The target was a bacterial type II toxin-antitoxin system RelE/ParE family toxin: MTVAWSPRAISHLADLRAYIARDRPTAAGRVANGLLSAVEALAELPNLGRPGRVSGTRELVVPGTPYVIPYRPRGDHLEIIAVFHGR

The starting antibody Fv, with its heavy chain (HC) and light chain (LC) each numbered sequentially: VH: EVQLVQSGAEVKKPGSSVKVSCKASGYDFDDYSMHWVRQAPGQGLEWIGEIEALLDDTKYNQKFKDRATLTVDKSTSTAYMELSSLRSEDTAVYYCARSRINPPPLVLDVWGQGTLVTVSS VL: DIQMTQSPSSVSASVGDRVTITCKASQSIGTDLAWYQQKPGKSPKLLIYKTNFLQSGVPSRFSDSGSGTDFTLTISSLQPEDFATYFCQQYSSSPITFGGGTKVEIK

Modelled complex:
Amino acid sequence: MTVAWSPRAISHLADLRAYIARDRPTAAGRVANGLLSAVEALAELPNLGRPGRVSGTRELVVPGTPYVIPYRPRGDHLEIIAVFHGR
Amino acid sequence: EVQLVQSGAEVKKPGSSVKVSCKASGYDFDDYSMHWVRQAPGQGLEWIGEIEALLDDTKYNQKFKDRATLTVDKSTSTAYMELSSLRSEDTAVYYCARSRINPPPLVLDVWGQGTLVTVSS
Amino acid sequence: DIQMTQSPSSVSASVGDRVTITCKASQSIGTDLAWYQQKPGKSPKLLIYKTNFLQSGVPSRFSDSGSGTDFTLTISSLQPEDFATYFCQQYSSSPITFGGGTKVEIK
């Protein structure tokens, strides 16, 4: 199963990277790459995330980060809906 | 221009409920959480809760969990806060304020004008 | 819940004075603190967050400092339009919480 990022989720990833980079530029890259890697795992394990609050969605809690990634099945792929700060 | 426009002042009796609206414009409603904060006369700010517009996810201050209900209507970009079992100590100005879902933090960058709710017998 | 203790509760100062307001968290919040200005009869306005991230349109005479539990807001040269009440807010954990406020009065 393939994974596709929505325009909204792409924007969220870019924004969080820019936010972290204001103080910690190396950490910003590491976090962004960690999120990308965690999402790639969903291609093999689409049920890895917990059931989401919205019917038909799931949420990936990304280890080692405060971020949560809601996603849903869309035919032959998983759509990454957003990137939230779980705080 | 980003705006949050709230419904008008309310006078309520103890034991009743109030529902305050907050109409958002000028931004993508789904990219933000809407927060509700109240301020009793001459007092500080107290967070009631937030609702995340994209997924209808709510979080409440434990103090209000049994009496407050936050909802959104995405079709009108409007958030609502309902507070039930009103008491005189609920007399306050109620604000809506937005925060971006991402990146953190929960900074409240745009606020509504406030809605005075007066609870008197 | 993280309690935010703000001091002083009020301060009276002259135009041109340096004004310092403090905010103390009951546990470490890193740098996850915001400051708001509220003028009488108006809603709060975001000033600064995450140590000197000034909101657009906020004058450079406003600055903040601190990390962990102890934070300050500084107005380097008080202006007549700075008469207001100032609130700190932590955003490190839910529920978000505010300080009790500091009223700045112009002599």

All structures and binding effects here were predicted, and none was measured.

Once HC p.Leu106Pro was in CDR-H3, predicted affinity was lower. Neither this mutant nor the starting design could be placed reliably on the target, so no contact explained the drop. The starting design remained the parent sequence.

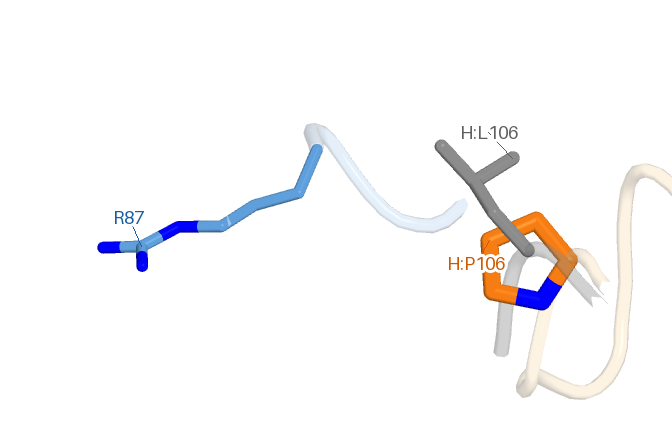
HC p.Leu106Pro with target Arg87, showing the old side chain in gray, the new one in orange and the target in blue. In every panel, a dashed line is a polar contact in that particular model; the discussion ignores those that don't recur across predictions.

Checked in silico, HC p.Asp28Gln and p.Asp31Trp with LC p.Tyr91Asp looked like a downgrade. The mutant removed two negative charges from CDR-H1 and added one to CDR-L3. With the binding mode still uncertain, the cause was unclear, and all three were dropped.

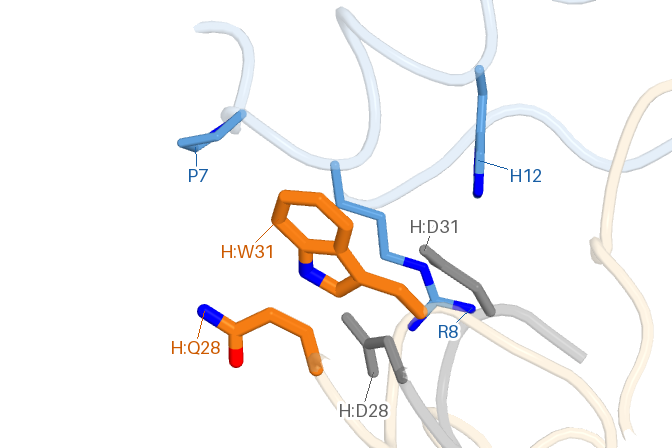
HC p.Asp31Trp and p.Asp28Gln with target Pro7, Arg8 and His12.

Introduced together, HC p.Glu52Gln, p.Ala53Pro and p.Asn102Ser improved predicted affinity. A well-defined complex emerged, in which Ser102 of CDR-H3 lay against target His12 and Asp15 and hydrogen-bonded to the aspartate. The new CDR-H2 residues made no consistent contact, though they may have shaped their loop, so the credit could not be divided. This mutant became the parent sequence.

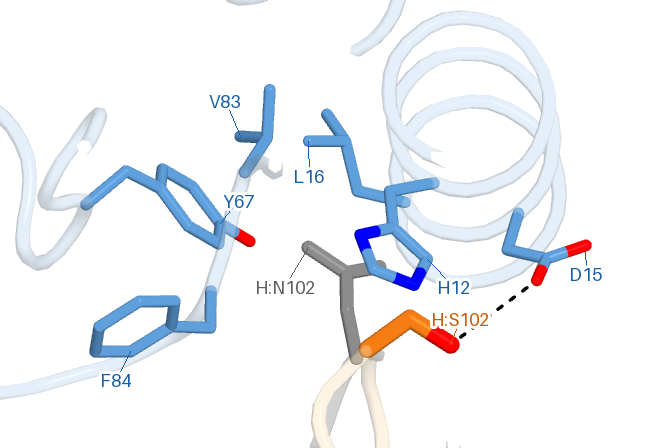
HC p.Asn102Ser with target His12, Asp15 and nearby residues.

With HC p.Leu55Met in CDR-H2, modelled binding was stronger than for the parent sequence. Leucine had touched target Pro70 and Phe84, whereas methionine kept Pro70 and reached Val54, Thr57 and Glu59. Its longer, flexible side chain probably fitted this partly nonpolar patch better. The substitution was kept.

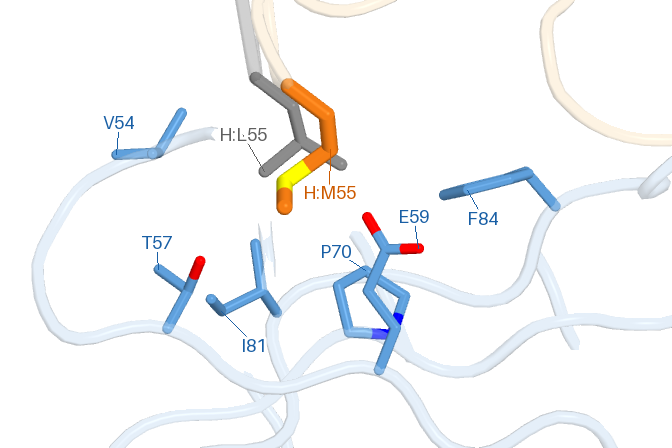
HC p.Leu55Met with target Val54, Thr57, Glu59, Pro70 and Phe84.

On a quick computational pass, LC p.Phe53Tyr seemed binding-neutral. The CDR-L2 phenylalanine had rested against target Tyr19 and Arg22. Tyrosine held only Arg22, and LC Tyr49 also lost touch with target Tyr19. Keeping an aromatic ring against the arginine may have been enough, but the parent sequence stayed as it was.

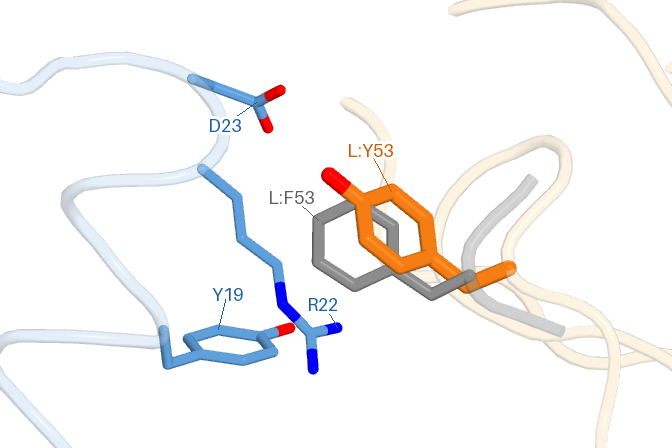
LC p.Phe53Tyr with target Tyr19, Arg22 and Asp23.

Once HC p.Asp31Ala, p.Leu54Ser and p.Asp56Lys were in the sequence, expected affinity was far lower. In the parent sequence, HC Asp31 formed a salt bridge with target Arg8, HC Leu54 leaned on target Arg8 and Ile81, and HC Asp56 made a backbone hydrogen bond to target Arg53. The mutant had no dependable binding mode and was discarded. Losing both negative charge and nonpolar bulk near these arginines was a plausible cause.

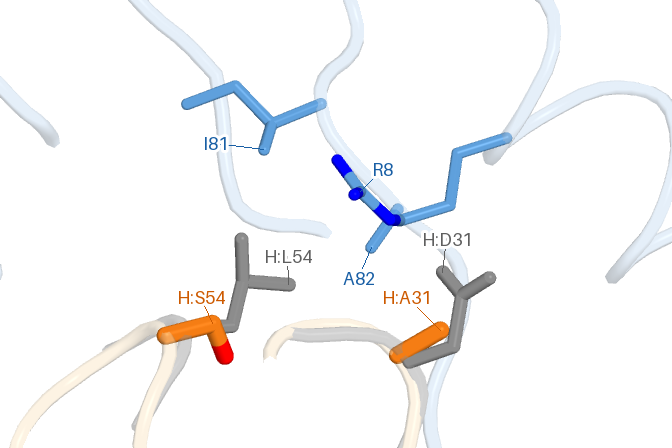
HC p.Leu54Ser and p.Asp31Ala, overlaid on the parent sequence's pose, with target Arg8, Ile81 and Ala82.

Checked in silico, HC p.Asp28Glu, p.Leu54Val and p.Pro105Leu looked like a major downgrade. HC Asp28 had formed another salt bridge with target Arg8, and HC Pro105 had sat against target His85. Glutamate kept the charge but lengthened the side chain, valine shortened the reach toward target Arg8 and Ile81, and leucine may have loosened CDR-H3. No clear complex remained to separate these effects, and none of the three was kept.

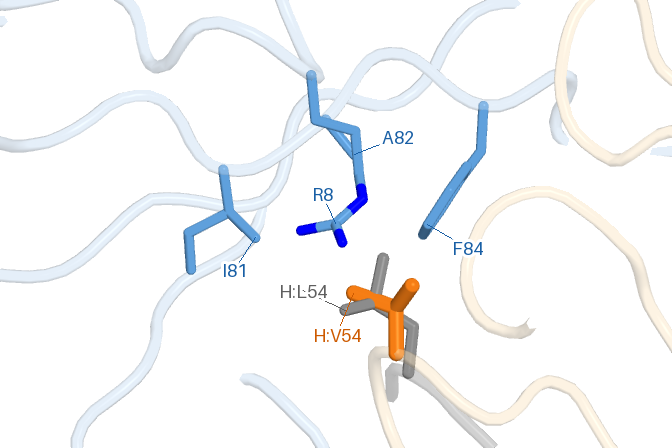
HC p.Leu54Val with target Arg8, Ile81, Ala82 and Phe84.

Introduced into the binder, HC p.Lys59Trp, p.Ile101Trp and p.Pro104Phe compromised predicted affinity. Each ring found a partner: HC Trp59 met target Arg87, which lysine had only grazed, HC Trp101 added target Ala82 to His12 and Phe84, and HC Phe104 stayed on target Tyr19. But the main-chain hydrogen bond from HC 101 to target His85 vanished, as did the contacts of LC Tyr49 and Tyr91 with target Tyr19. HC Asp57 also approached the like-charged target Glu59. These costs apparently outweighed a new backbone hydrogen bond between HC Thr58 and target Arg53, and the parent sequence stood.

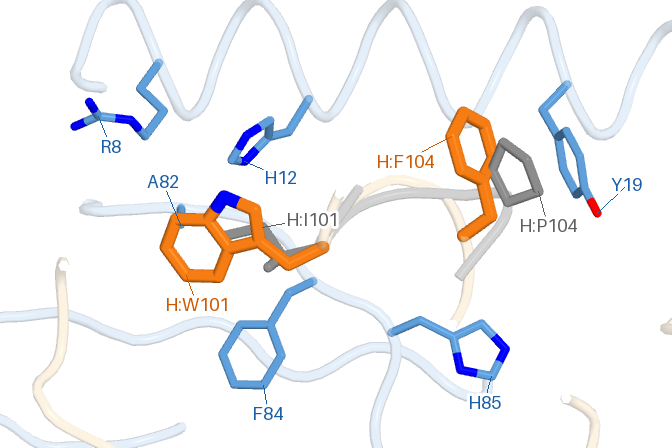
HC p.Ile101Trp and p.Pro104Phe with target His12, Tyr19, Ala82, Phe84 and His85.

With HC p.Met55Tyr in place, computed binding was far weaker than for the parent sequence. The mutant no longer settled convincingly on the target, suggesting that a broad, rigid ring could not fit where methionine lay among target Val54, Thr57, Glu59 and Pro70. Methionine stayed.

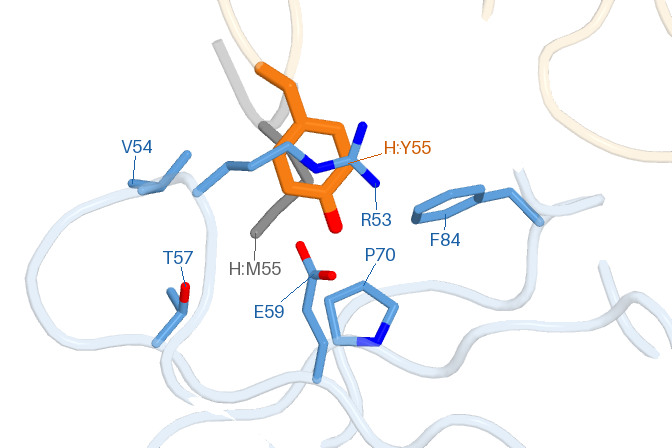
HC p.Met55Tyr with target Val54, Thr57, Glu59 and Pro70.

On a quick pass, HC p.Leu54Tyr with LC p.Phe53Asn seemed to hurt predicted binding badly. One put a larger side chain beside target Arg8 and Ile81, and the other removed the ring lying on target Tyr19 and Arg22. Crowding, lost packing or both could have been responsible, but the pose was too uncertain to tell. Neither was retained.

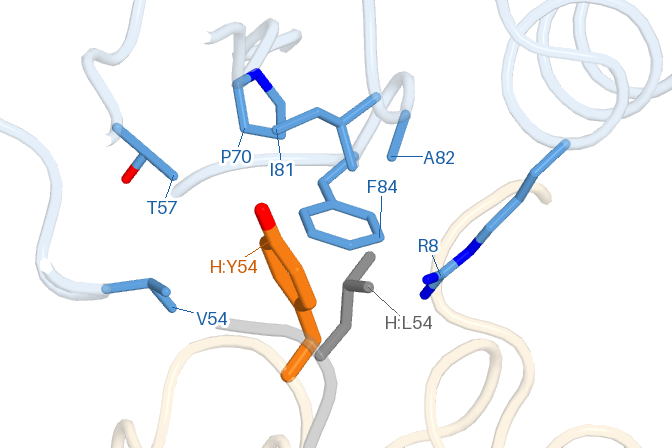
HC p.Leu54Tyr with target Arg8, Ile81 and surrounding residues.

Once HC p.Asp31Tyr, p.Gln52Ser and p.Ser102Gln were in the sequence, predicted affinity was much lower. Tyrosine could not replace the salt bridge to target Arg8, serine shortened a residue that had brushed target Phe84, and glutamine may have been too long beside target His12. The mutant lacked a trustworthy pose and was set aside.

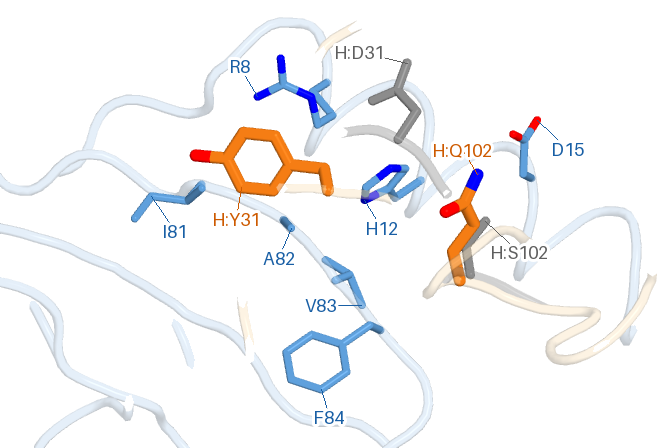
HC p.Ser102Gln and p.Asp31Tyr with target Arg8, His12, Asp15 and Phe84.

Checked in silico, HC p.Met55Lys with LC p.Phe53Tyr and p.Ser94Leu looked like a steep downgrade. HC Lys55 gained a salt bridge to target Glu59 and touched Phe84, but gave up methionine's wider packing. LC Tyr53 hydrogen-bonded to target Arg22, and the HC packed more against target Arg8 and Phe84. Since LC Tyr53 had been neutral alone and LC 94 made no lasting contact, suspicion fell on putting a charge in methionine's patch, though that was not isolated. The parent sequence was retained.

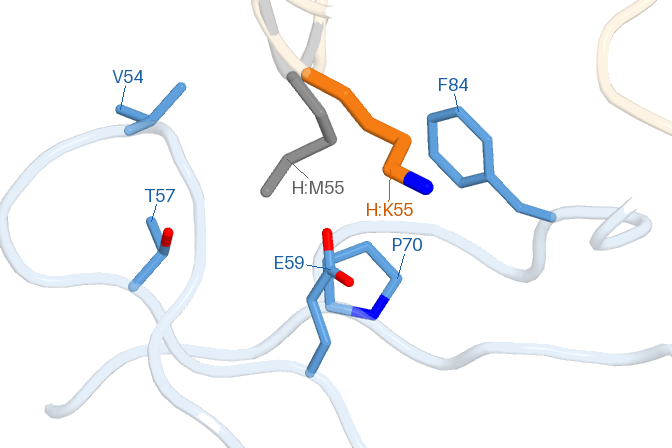
HC p.Met55Lys with target Val54, Thr57, Glu59, Pro70 and Phe84.

Introduced alone, HC p.Leu106Asn improved computed affinity. Leucine had rested on target Arg87 and asparagine had no regular partner, so the contacts did not explain the gain. This CDR-H3 mutant became the parent sequence.

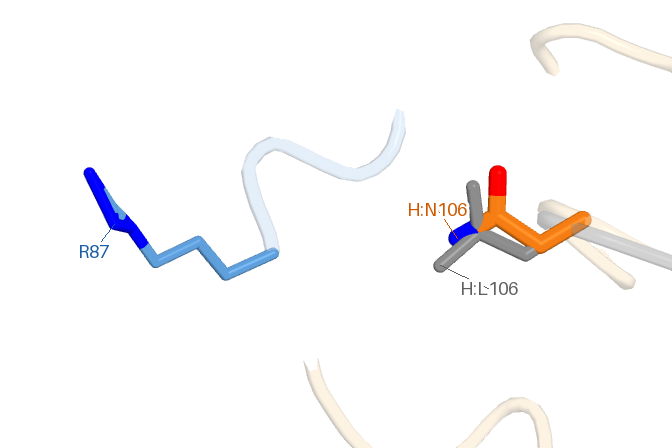
HC p.Leu106Asn with target Arg87.

With HC p.Met55Thr and p.Ser102Glu in place, modelled binding was far weaker than for the parent sequence. Threonine was probably too short to span target Thr57, Glu59 and Pro70, while glutamate risked repelling target Asp15, serine's hydrogen-bond partner. No reliable complex emerged to test either idea, and both substitutions were dropped.

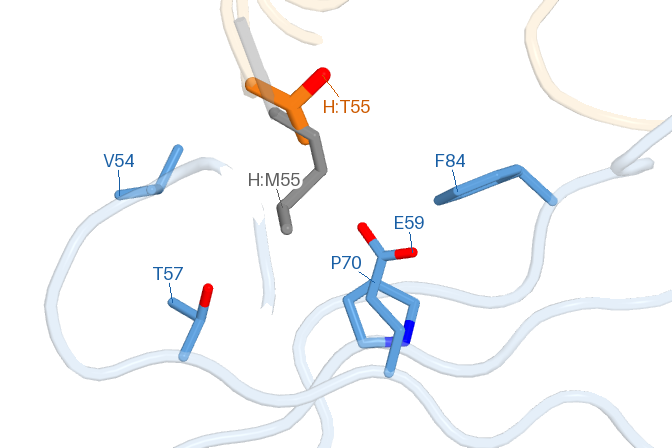
HC p.Met55Thr, overlaid on the parent sequence's pose, with target Thr57, Glu59 and Pro70.

On a quick pass, HC p.Glu50Gln with p.Ser102Thr seemed to help predicted binding. HC Thr102 kept target His12 but let go of Asp15, and HC 50 had no stable contact before or after. New hydrogen bonds joined HC Asp31 to target His12, and HC Lys59 and LC Ser92 to target Arg87. These perhaps outweighed the loss of HC Leu54's contact with target Ile81 and LC Tyr91's hydrogen bond to target Tyr19. Both substitutions were kept, their separate roles unresolved.

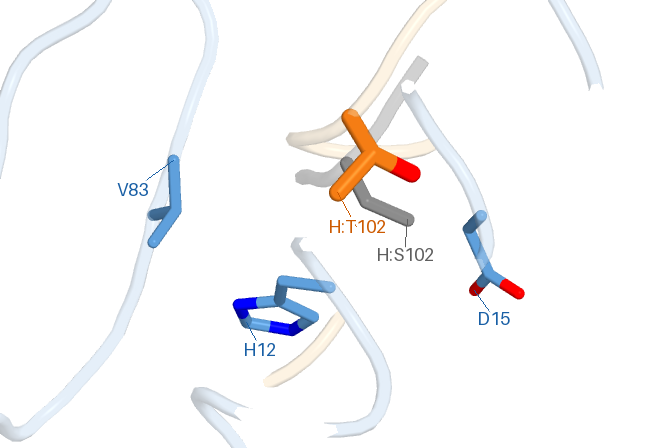
HC p.Ser102Thr with target His12, Asp15 and Val83.

That mutant was the best overall and was predicted to bind far better than the start, through a confidently modelled interface. It carried HC p.Glu50Gln, p.Glu52Gln, p.Ala53Pro, p.Leu55Met, p.Asn102Thr and p.Leu106Asn.

Its sequence was: VH: EVQLVQSGAEVKKPGSSVKVSCKASGYDFDDYSMHWVRQAPGQGLEWIGQIQPLMDDTKYNQKFKDRATLTVDKSTSTAYMELSSLRSEDTAVYYCARSRITPPPNVLDVWGQGTLVTVSS VL: DIQMTQSPSSVSASVGDRVTITCKASQSIGTDLAWYQQKPGKSPKLLIYKTNFLQSGVPSRFSDSGSGTDFTLTISSLQPEDFATYFCQQYSSSPITFGGGTKVEIK

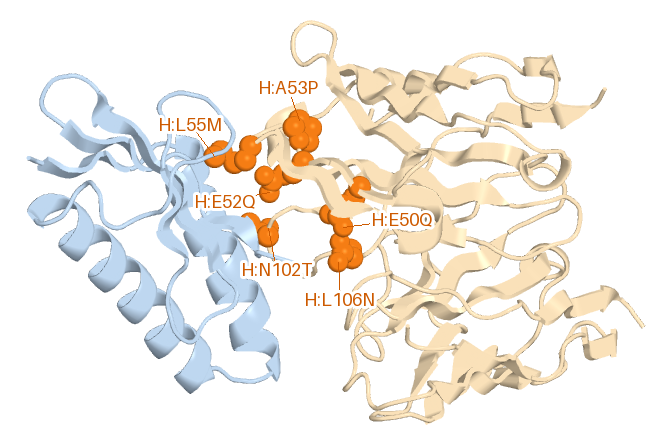
The final complex, with the target pale blue, the binder pale orange and side chains that differ from the start as orange spheres.

The predictions favored an interface centered on CDR-H3. HC Ile101 lay on target His12 and Phe84 and bonded to the His85 backbone, while HC prolines 103 to 105 covered target Leu16, Tyr19, Tyr67, His85 and Arg87. Complementary charges surrounded them: HC Asp28 and Asp31 for target Arg8, HC Arg100 for target Asp15, and LC Lys50 for target Asp23.

They also favored flexible, nonpolar methionine at HC 55, asparagine at HC 106 and, less certainly, a small hydroxyl-bearing residue at HC 102, leucine at HC 54 and an aromatic ring at LC 53. The clearest substitutions to avoid were tyrosine at HC 55 and proline at HC 106. Combined mutants also argued against removing the acids near target Arg8, putting a charged or short residue at HC 55, and adding bulk to CDR-H3, even when that brought extra contacts.